# Fitting a helical minibinder to a SnoaL-like domain

A phenylalanine sits among small side chains and scattered charges on the strands of a SnoaL-like domain protein from Myxococcales. That protein, possibly one domain of a larger chain, was the target for an 81-residue minibinder. All structures and binding outcomes here were computed, not measured.

Target sequence: MSDTRKHDTDLNDLIRRGKALEGFEQYYADDVVMMENDQIFEGKQVNRERELEFFSNVEQVHEFRIGASAVEGDTSFCEQFIDVTFKDGNRMTMDEIAVRTWKDGKVVKERFVYKGL

Starting binder: MEYTRAERAAFRQFEKLERLIKQSEDPEDRKKYLRMYLKLFAHVARNFKDPDFVLELFERFRDVFFDFEDEDGKRRFRRFR

In silico complex, binder last:
């Protein structure tokens, strides 16, 4: 599906440019379901507040990288690497794959898969 | 076979990447999909402790990288280029 690839590419480019919240507003459905391994977070408003809280706690971004992507049908896969220090001094590095389900030009489901040790 | 919701989701994700690998005509795209498959495999295998699930993941991995087929009238072995 060329529309899914085009939209996923544009979303990833927005994220690369530090415009993740703009991409979220433009491309995520109001009823989007987001998942982190086994945890489920329903609704755009809930997930907006989670994203804002995350950014509000970041002191320094050491690296943020959007890597390779792939699209099969209405599903997209994207490598993401995040290396940040939070305001409490804790440092987090995360190497994950974001798996998005697209419908009518919007992300209706997104699952982040990462090591849970 | 009774797998959890997370395990079933992982199988669907692997299935989609397997289709990309098999249907890819561009060797550079195929290499990209294989690298992504390996990363997803590593993350999923480390997160799940059910031996049956992990064993099935390894069997899928073997089939992807060797294009292996069983003996019942299908191809037996093939290496990705």
């Amino acid at each position: 599906m060329s529309d899914t690839r085009k939209h996923d590419t544009d979303l990833n480019d927005l994220i690369r440019r530090g415009k993740a919240l703009e991409g979220f507003e433009q491309y995520y459905a109001d009823d989007v379901v987001m998942m982190e391994n086994d945890q489920i977070f329903e609704g755009k408003q809930v997930n907006r507040e989670r994203e804002l809280e995350f950014f509000s706690n970041v002191e320094q971004v050491h690296e943020f990288r959007i890597g390779a992507s792939a699209v099969e049908g209405d599903t997209s896969f994207c490598e993401q690497f995040i290396d940040v220090t939070f305001k409490d001094g804790n440092r987090m590095t995360m190497d994950e794959i974001a798996v998005r389900t697209w419908k009518d030009g919007k992300v209706v489901k997104e699952r982040f898969v990462y090591k849970g040790l | 076979m009774e797998y959890t919701r997370a395990e079933r989701a992982a199988f669907r994700q692997f299935e989609k990447l397997e289709r990309l690998i098999k249907q890819s005509e561009d060797p550079e795209d195929r290499k990209k999909y294989l690298r992504m498959y390996l990363k997803l495999f590593a993350h999923v295998a480390r997160n799940f402790k059910d031996p049956d699930f992990v064993l099935e993941l390894f069997e899928r991995f073997r089939d992807v990288f060797f294009d292996f087929e069983d003996e019942d009238g299908k191809r037996r072995f093939r290496r990705f280029r």

Each candidate was made by changing the binder that stood as the running best, and was then compared with it.

## p.Gln13Val, p.Leu17Ile, p.Arg19His and p.Met36Ser

Three changes fell in the binder's first helix and one in its second. The starting design had no reliable placement on the target, so the old residues had no known partners. The predicted binding outcome was a loss. The candidate also failed to settle, leaving no contacts to explain why.

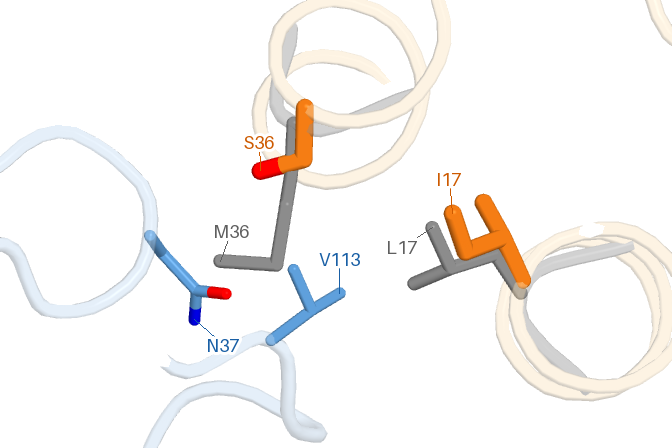
Changes p.Met36Ser and p.Leu17Ile with target Asn37 and Val113, the old binder laid onto the new pose; old side chains are gray, new ones orange and target residues blue. Only one of the repeated predictions is pictured each time, with dashes for its possible hydrogen bonds; some don't hold up in repeat predictions, and the text doesn't count them.

## p.Ala6Trp, p.Lys16Ser, p.Lys32Gln and p.Leu40Phe

This candidate added an aromatic ring and removed a lysine in each of the first two helices, again at positions without established contacts. The changes loosened predicted binding. Its placement remained uncertain, and no single change could be blamed.

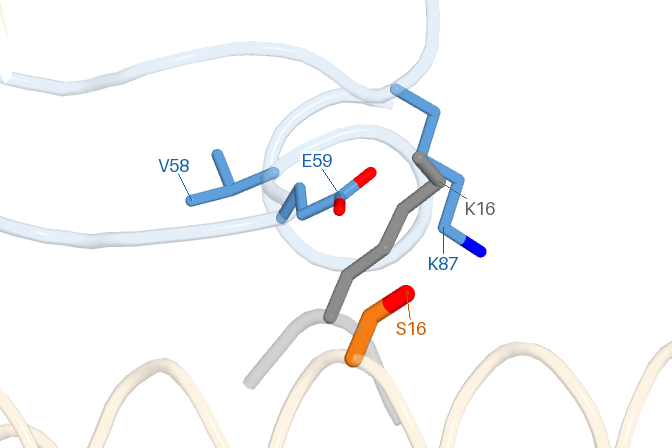
Change p.Lys16Ser with target Val58, Glu59 and Lys87, the old binder laid onto the new pose.

## p.Leu20Gly and p.Phe48Gly

Glycine replaced a first-helix leucine and a loop phenylalanine, neither with a known partner. The modelled interaction was essentially unaffected. With neither design reliably docked, this said little about either side chain's value, and both stayed.

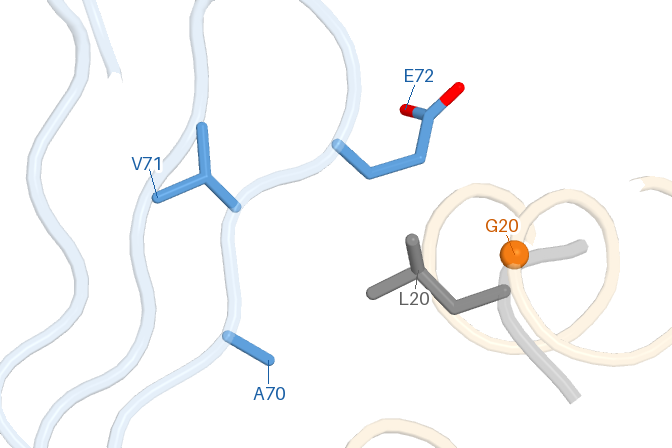
Change p.Leu20Gly with target Ala70, Val71 and Glu72.

## p.Gln13Asn, p.Lys16Glu, p.Leu40Met and p.Asn47Arg

These changes, including a charge reversal at position 16, altered the first two helices, whose contacts were still undefined. Against the starting design, the computed outcome was a loss. No trustworthy pose emerged to suggest a reason.

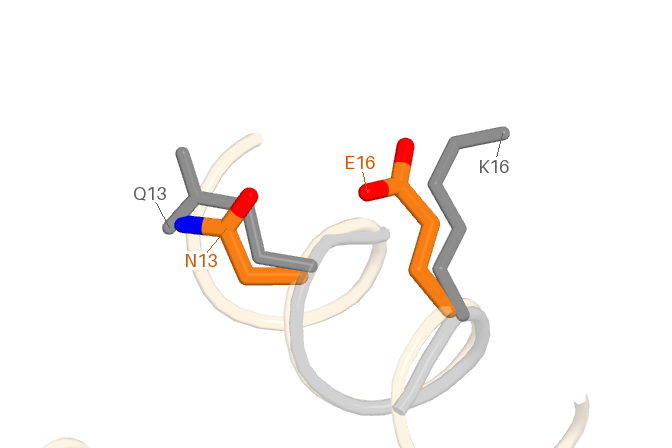
Changes p.Lys16Glu and p.Gln13Asn, the old binder laid onto the new pose, with no target residue close enough to draw.

## p.Gln13Glu

Gln13, in the first helix and without an assignable partner, became its negatively charged counterpart. The change tightened predicted binding, and the candidate became the running best.

The binder now had a defined pose, with Glu13 lying against target Phe77 and Val99 and forming a salt bridge to target Arg111. Glutamate and glutamine are nearly the same shape, so charge probably made the difference. The valine and asparagine tried earlier could not have formed that bridge.

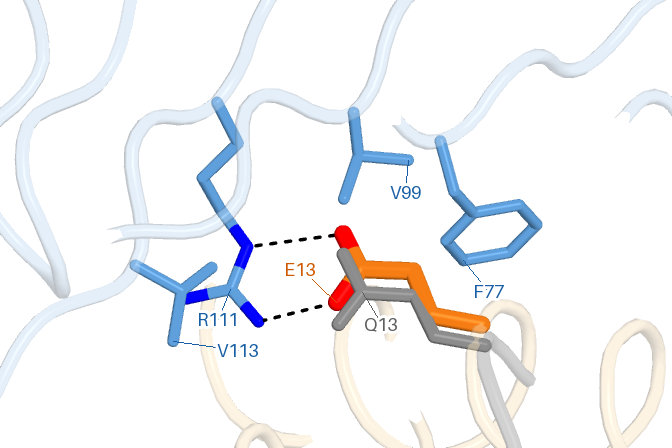
Change p.Gln13Glu with target Phe77, Val99, Arg111 and Val113.

## p.Arg12Lys

The neighboring Arg12 sat close to target Lys109, positive beside positive. Predicted binding was unaffected by the swap to lysine. Lys12 made no lasting contact, suggesting that the potential repulsion had cost little. Arginine stayed.

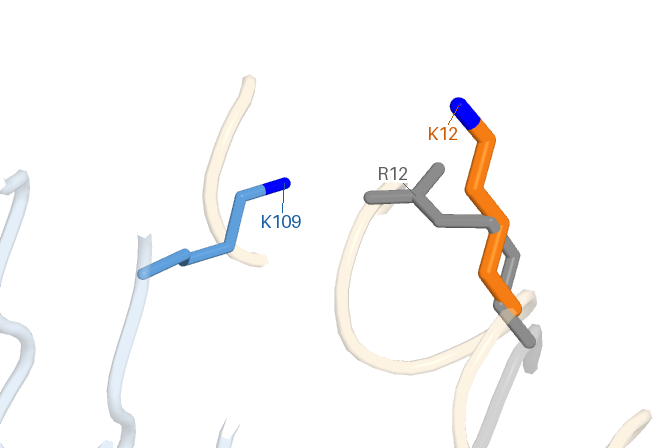
Change p.Arg12Lys with target Lys109.

## p.Arg5Lys, p.Ala6Met, p.His43Ile and p.Leu55Gln

In the first helix, Arg5 had touched target Met35 and Ile40 and paired with Glu42, while Ala6 rested on target Asp38. Second-helix His43 had hydrogen-bonded to the backbone of target Asp95 and Lys115 and leaned on Val113 and Tyr114. Third-helix Leu55 had no regular partner.

The predicted outcome was a loss. The binder no longer docked reliably, and the simultaneous changes hid the cause.

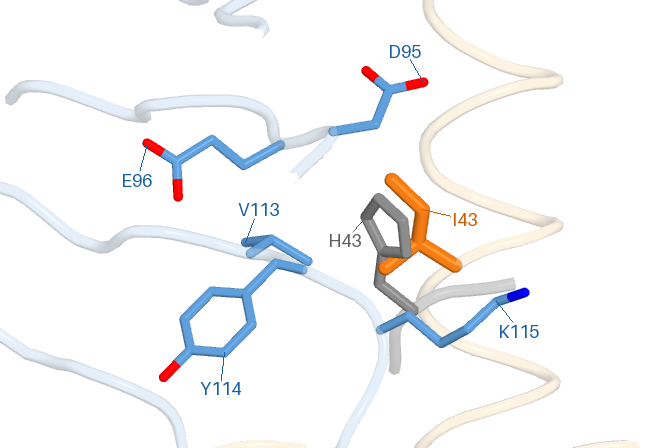
Change p.His43Ile with target Asp95, Val113, Tyr114 and Lys115.

## p.Ala6Leu, p.Leu17Phe, p.Leu20Ala and p.Lys39Leu

Along the first helix, Ala6 had met target Asp38, Leu17 target Phe77, and Leu20 target Val71 and Glu72. Second-helix Lys39 had bridged target Glu79 and Asp95 while lying against Ile97.

Together, the changes sharply loosened predicted binding. The defined pose vanished. Putting leucine beside two acids may have been costly, although the other changes could equally have disrupted the fit.

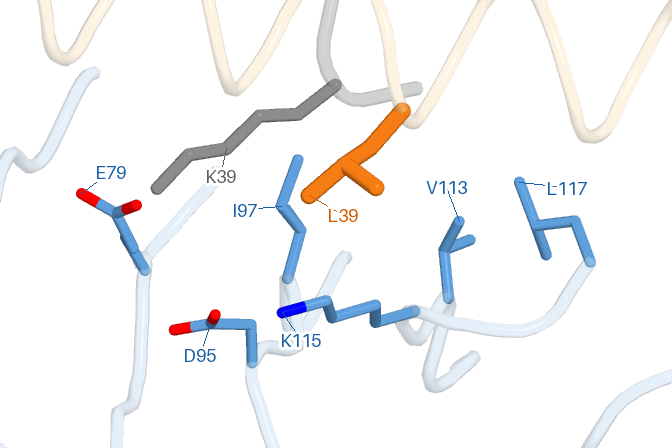
Change p.Lys39Leu with target Glu79, Asp95 and Ile97.

## p.Arg46Asp and p.Glu56Asp

Second-helix Arg46 had rested on target Lys115 and Gly116, hydrogen-bonding to the glycine's backbone. Third-helix Glu56 had no steady partner. The modelled interaction benefited, and both changes were carried forward.

Asp46 retained a backbone hydrogen bond to Gly116, while Asp56 stayed off the interface. A negative charge plausibly suited the neighborhood of Lys115 better than a positive one, though the pair was never separated.

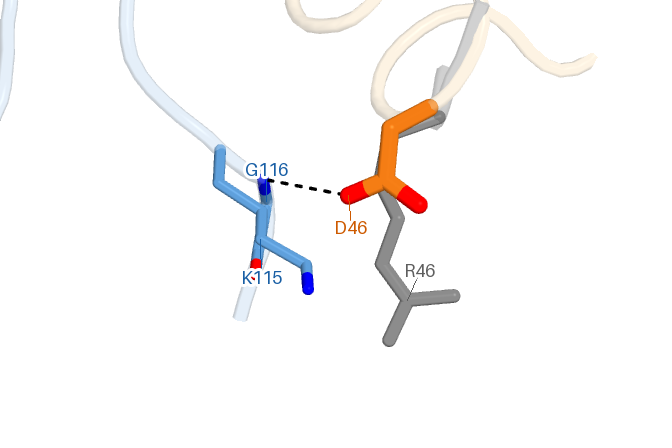
Change p.Arg46Asp with target Lys115 and Gly116.

## p.His43Ile

This change returned alone. His43 had been hydrogen-bonding to the backbone of target Asp95 and Lys115 and touching Val113, Tyr114 and Lys115. The predicted outcome was a gain, giving a new running best.

Ile43 nestled against target Ile97, Val113 and Tyr114. Binder Ala9 picked up contact with target Arg111, and binder Met36 and Lys39 with target Glu79. The Arg5 salt bridge to target Glu42, the Lys39 bridge to Glu79 and the Asp46 hydrogen bond disappeared. Filling a hydrophobic patch apparently outweighed those polar contacts, a benefit invisible in the earlier group of changes.

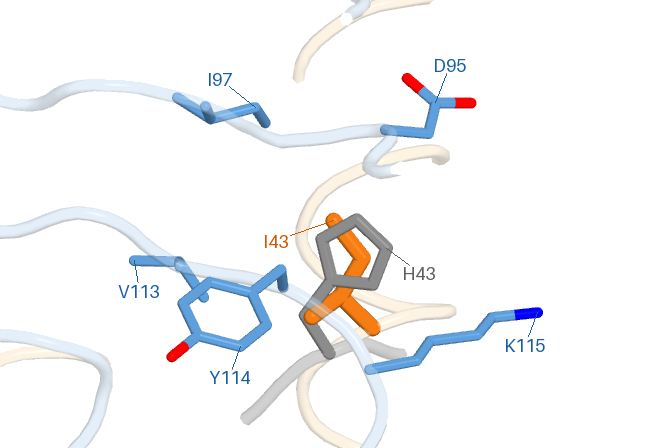
Change p.His43Ile with target Ile97, Val113 and Tyr114.

## p.Ala10Val, p.Lys16Tyr, p.Leu40Pro and p.Val44Asn

In the first helix, Ala10 had grazed target Arg111, and Lys16 had covered target Glu72, Thr75 and Phe77, pairing with the glutamate. In the second, Leu40 had sat on target Ile97 and Val113, which Val44 just brushed.

Predicted binding loosened greatly. The binder took a different pose in which none of the new residues held a contact. Proline, which disrupts helical hydrogen bonding, was a natural suspect but was not tested alone.

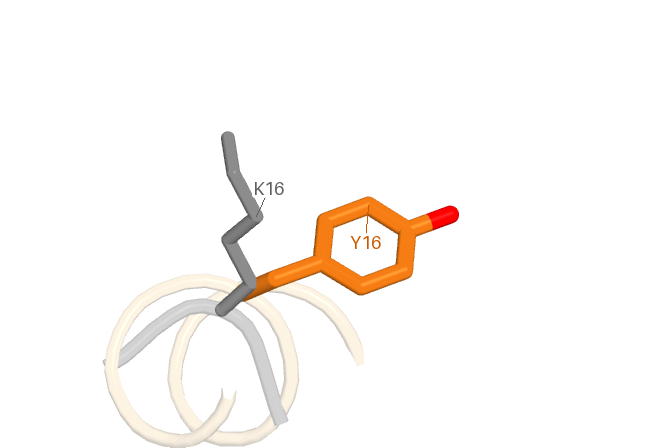
Change p.Lys16Tyr, the old binder laid onto the new pose, with no target residue close enough to draw.

## p.Ala9Asp, p.Ala10Gln, p.Lys32His and p.Lys39Arg

First-helix Ala9 had touched target Arg111, with Ala10 at the fringe. Second-helix Lys32 had contacted target Ala68 and the Ser69 backbone, while Lys39 lay on target Glu79 and Ile97 and paired with Asp95. The computed interaction suffered.

Yet Asp9 gained salt bridges to target Lys109 and Arg111. Gln10 and His32 preserved the old contacts, and Arg39 lost only Glu79. These contacts did not clearly explain the decline, and extra salt bridges were evidently no guarantee of improvement.

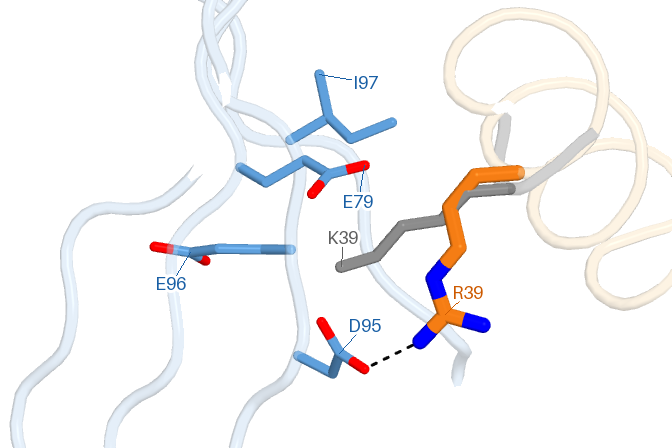
Change p.Lys39Arg with target Glu79, Asp95 and Ile97.

## p.Ala6Val

Ala6, early in the first helix, had rested against Asp38 in a target loop. The predicted outcome for valine was a wash. Val6 touched the same residue, so its added bulk seemed to buy nothing, and alanine stayed.

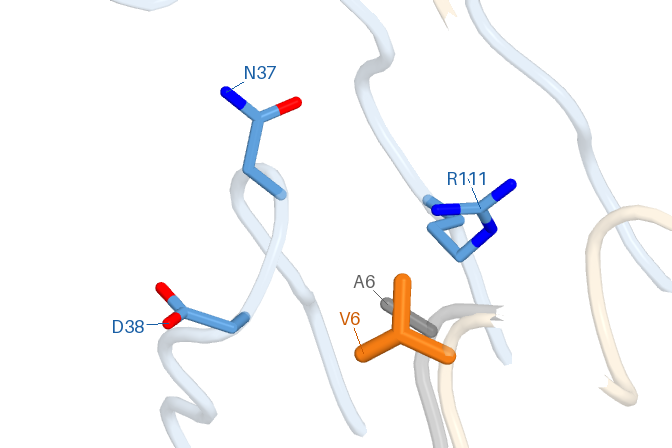
Change p.Ala6Val with target Asn37, Asp38 and Arg111.

## p.Ala6Met and p.Lys16Ala

Ala6 had touched target Asp38, and Lys16 had spanned target Glu72, Thr75 and Phe77, with a salt bridge to Glu72. The pair preserved predicted binding and was not adopted.

Met6 reached additionally to target Asn37 and Arg111. Ala16 retained Glu72 and Phe77 without the bridge, and binder Asp46 slipped off target Lys115. Either the bridge mattered little or opposing effects cancelled.

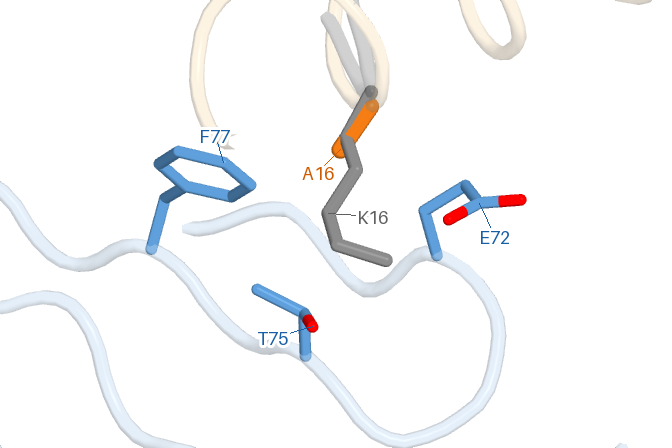
Change p.Lys16Ala with target Glu72, Thr75 and Phe77.

## p.Ala9Val, p.Lys16Ala, p.Met36Leu and p.Ala42Leu

Ala9 had met target Arg111, and Lys16 its same three partners. In the second helix, Met36 had stretched across target Ala68, Ser69, Ala70, Phe77 and Glu79, while Ala42 had no lasting contact. The modelled interaction was about unchanged, so the running best stood.

Val9 kept Arg111, Ala16 only Phe77, and Leu36 only Glu79, while Leu42 touched nothing consistently. Binder Lys39 regained its salt bridge to target Glu79, perhaps offsetting the thinner packing.

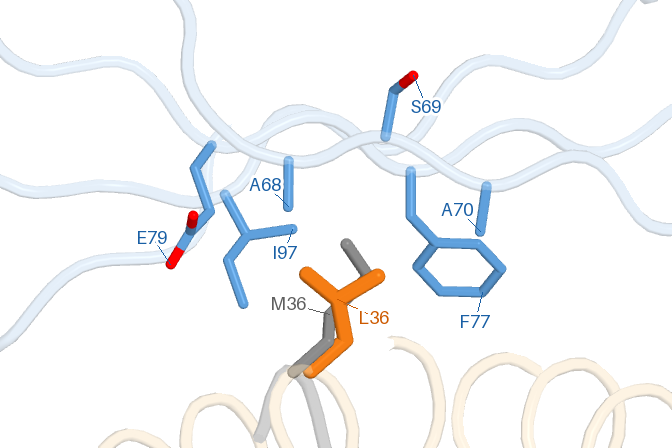
Change p.Met36Leu with target Ala68, Ser69, Ala70, Phe77 and Glu79.

## p.Asp46Ile

Asp46 had been lying against target Lys115. The predicted outcome for isoleucine was a loss. Ile46 touched the same lysine but offered no charge. Along with the earlier arginine result, this suggested that the position preferred an acid.

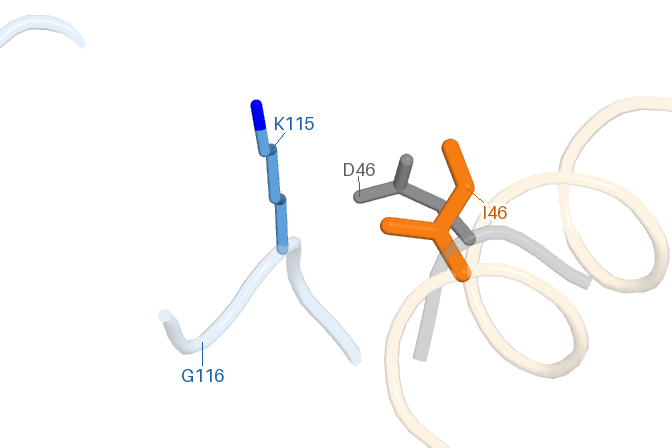
Change p.Asp46Ile with target Lys115 and Gly116.

## p.Lys16Ala, p.Phe41Met, p.Asp50Asn and p.Asp63Arg

Only Lys16 had steadily engaged the target, at Glu72, Thr75 and Phe77. Second-helix Phe41, loop Asp50 and third-helix Asp63 had not. The changes tightened predicted binding, and all were carried forward.

Ala16 kept those partners without the salt bridge, and the other new residues remained off the interface. Binder Arg5 recovered its bridge to target Glu42, and binder Ala6 gained contact with target Ile40 and a backbone hydrogen bond to target Arg111. Binder Ala9, Glu13 and Met36 lost touch with target Arg111, Phe77 and Ala70, respectively.

The binder may have reseated slightly, or removing two acids may have suited this acid-rich target. Ala16 had appeared in two neutral candidates and could not claim the credit.

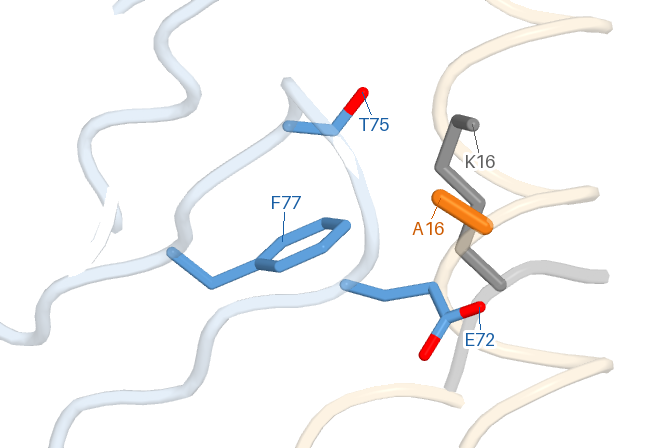
Change p.Lys16Ala with target Glu72, Thr75 and Phe77.

## p.Ala6Met

Ala6 now touched target Asp38 and Ile40, with its backbone hydrogen-bonded to Arg111. With methionine there, the predicted interaction suffered.

Met6 kept the packing but lost the hydrogen bond. Binder Glu13 and Met36 recovered contact with target Phe77, and Met36 with Ala70. However, the Arg5 bridge went, as did the contacts of binder Ala16 with target Thr75 and binder Leu40 with Phe77. Bulk tolerated in earlier candidates probably disturbed this closer fit.

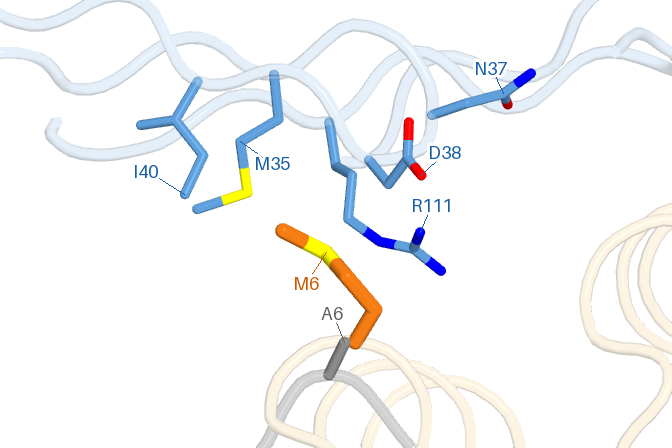
Change p.Ala6Met with target Asp38, Ile40 and Arg111.

## p.Glu59Asp

Third-helix Glu59 had no regular target partner. The computed outcome was a wash. Asp59 had none either, as might be expected when shortening an acid away from the interface, and glutamate stayed.

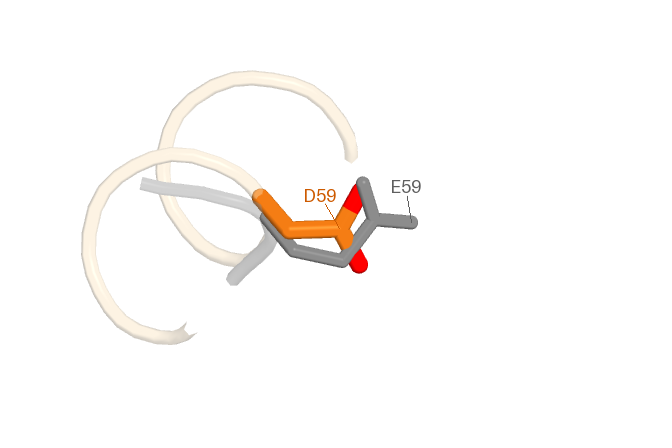
Change p.Glu59Asp, with no target residue close enough to draw.

## The resulting design

The overall best carried p.Gln13Glu, p.Lys16Ala, p.Phe41Met, p.His43Ile, p.Arg46Asp, p.Asp50Asn, p.Glu56Asp and p.Asp63Arg. Its predicted binding was far better than the start's, with a confidently modelled interface.

Final binder: MEYTRAERAAFREFEALERLIKQSEDPEDRKKYLRMYLKLMAIVADNFKNPDFVLDLFERFRRVFFDFEDEDGKRRFRRFR

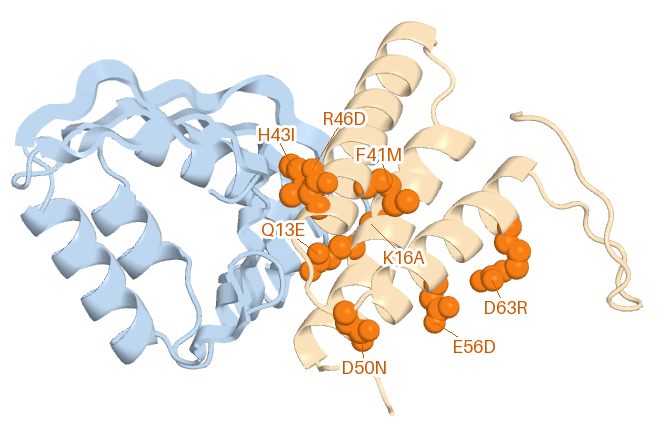
The whole final complex, with the target pale blue, the binder pale orange and side chains that differ from the start as orange spheres.

## What this target wants

The predictions favored two helices laid across the target's strands. The clearest preferences were for glutamate at binder position 13, facing target Arg111, and hydrophobic isoleucine at 43, by target Val113 and Tyr114. An acid at 46, near target Lys115, and a small residue at 6, against target Asp38 and Ile40, were also favored.

Other roles rested mainly on the modelled contacts. Binder Ala16, Leu17 and Leu40 surrounded target Phe77, with Leu40 also reaching Ile97 and Val113. Binder Leu20, Lys32, Tyr33 and Met36 covered the target stretch from Ala68 to Glu72, and binder Phe48 lay on target Asn37, Asp38 and Arg111. Positive side chains at binder positions 5, 19, 35 and 39 paired with target Glu42, Glu72, Glu79 and Asp95, respectively.

The predictions argued against isoleucine at 46 and against methionine at 6 once the fit was close. Proline at 40 and loss of the charge at 39 also warranted caution, though both appeared only alongside other changes.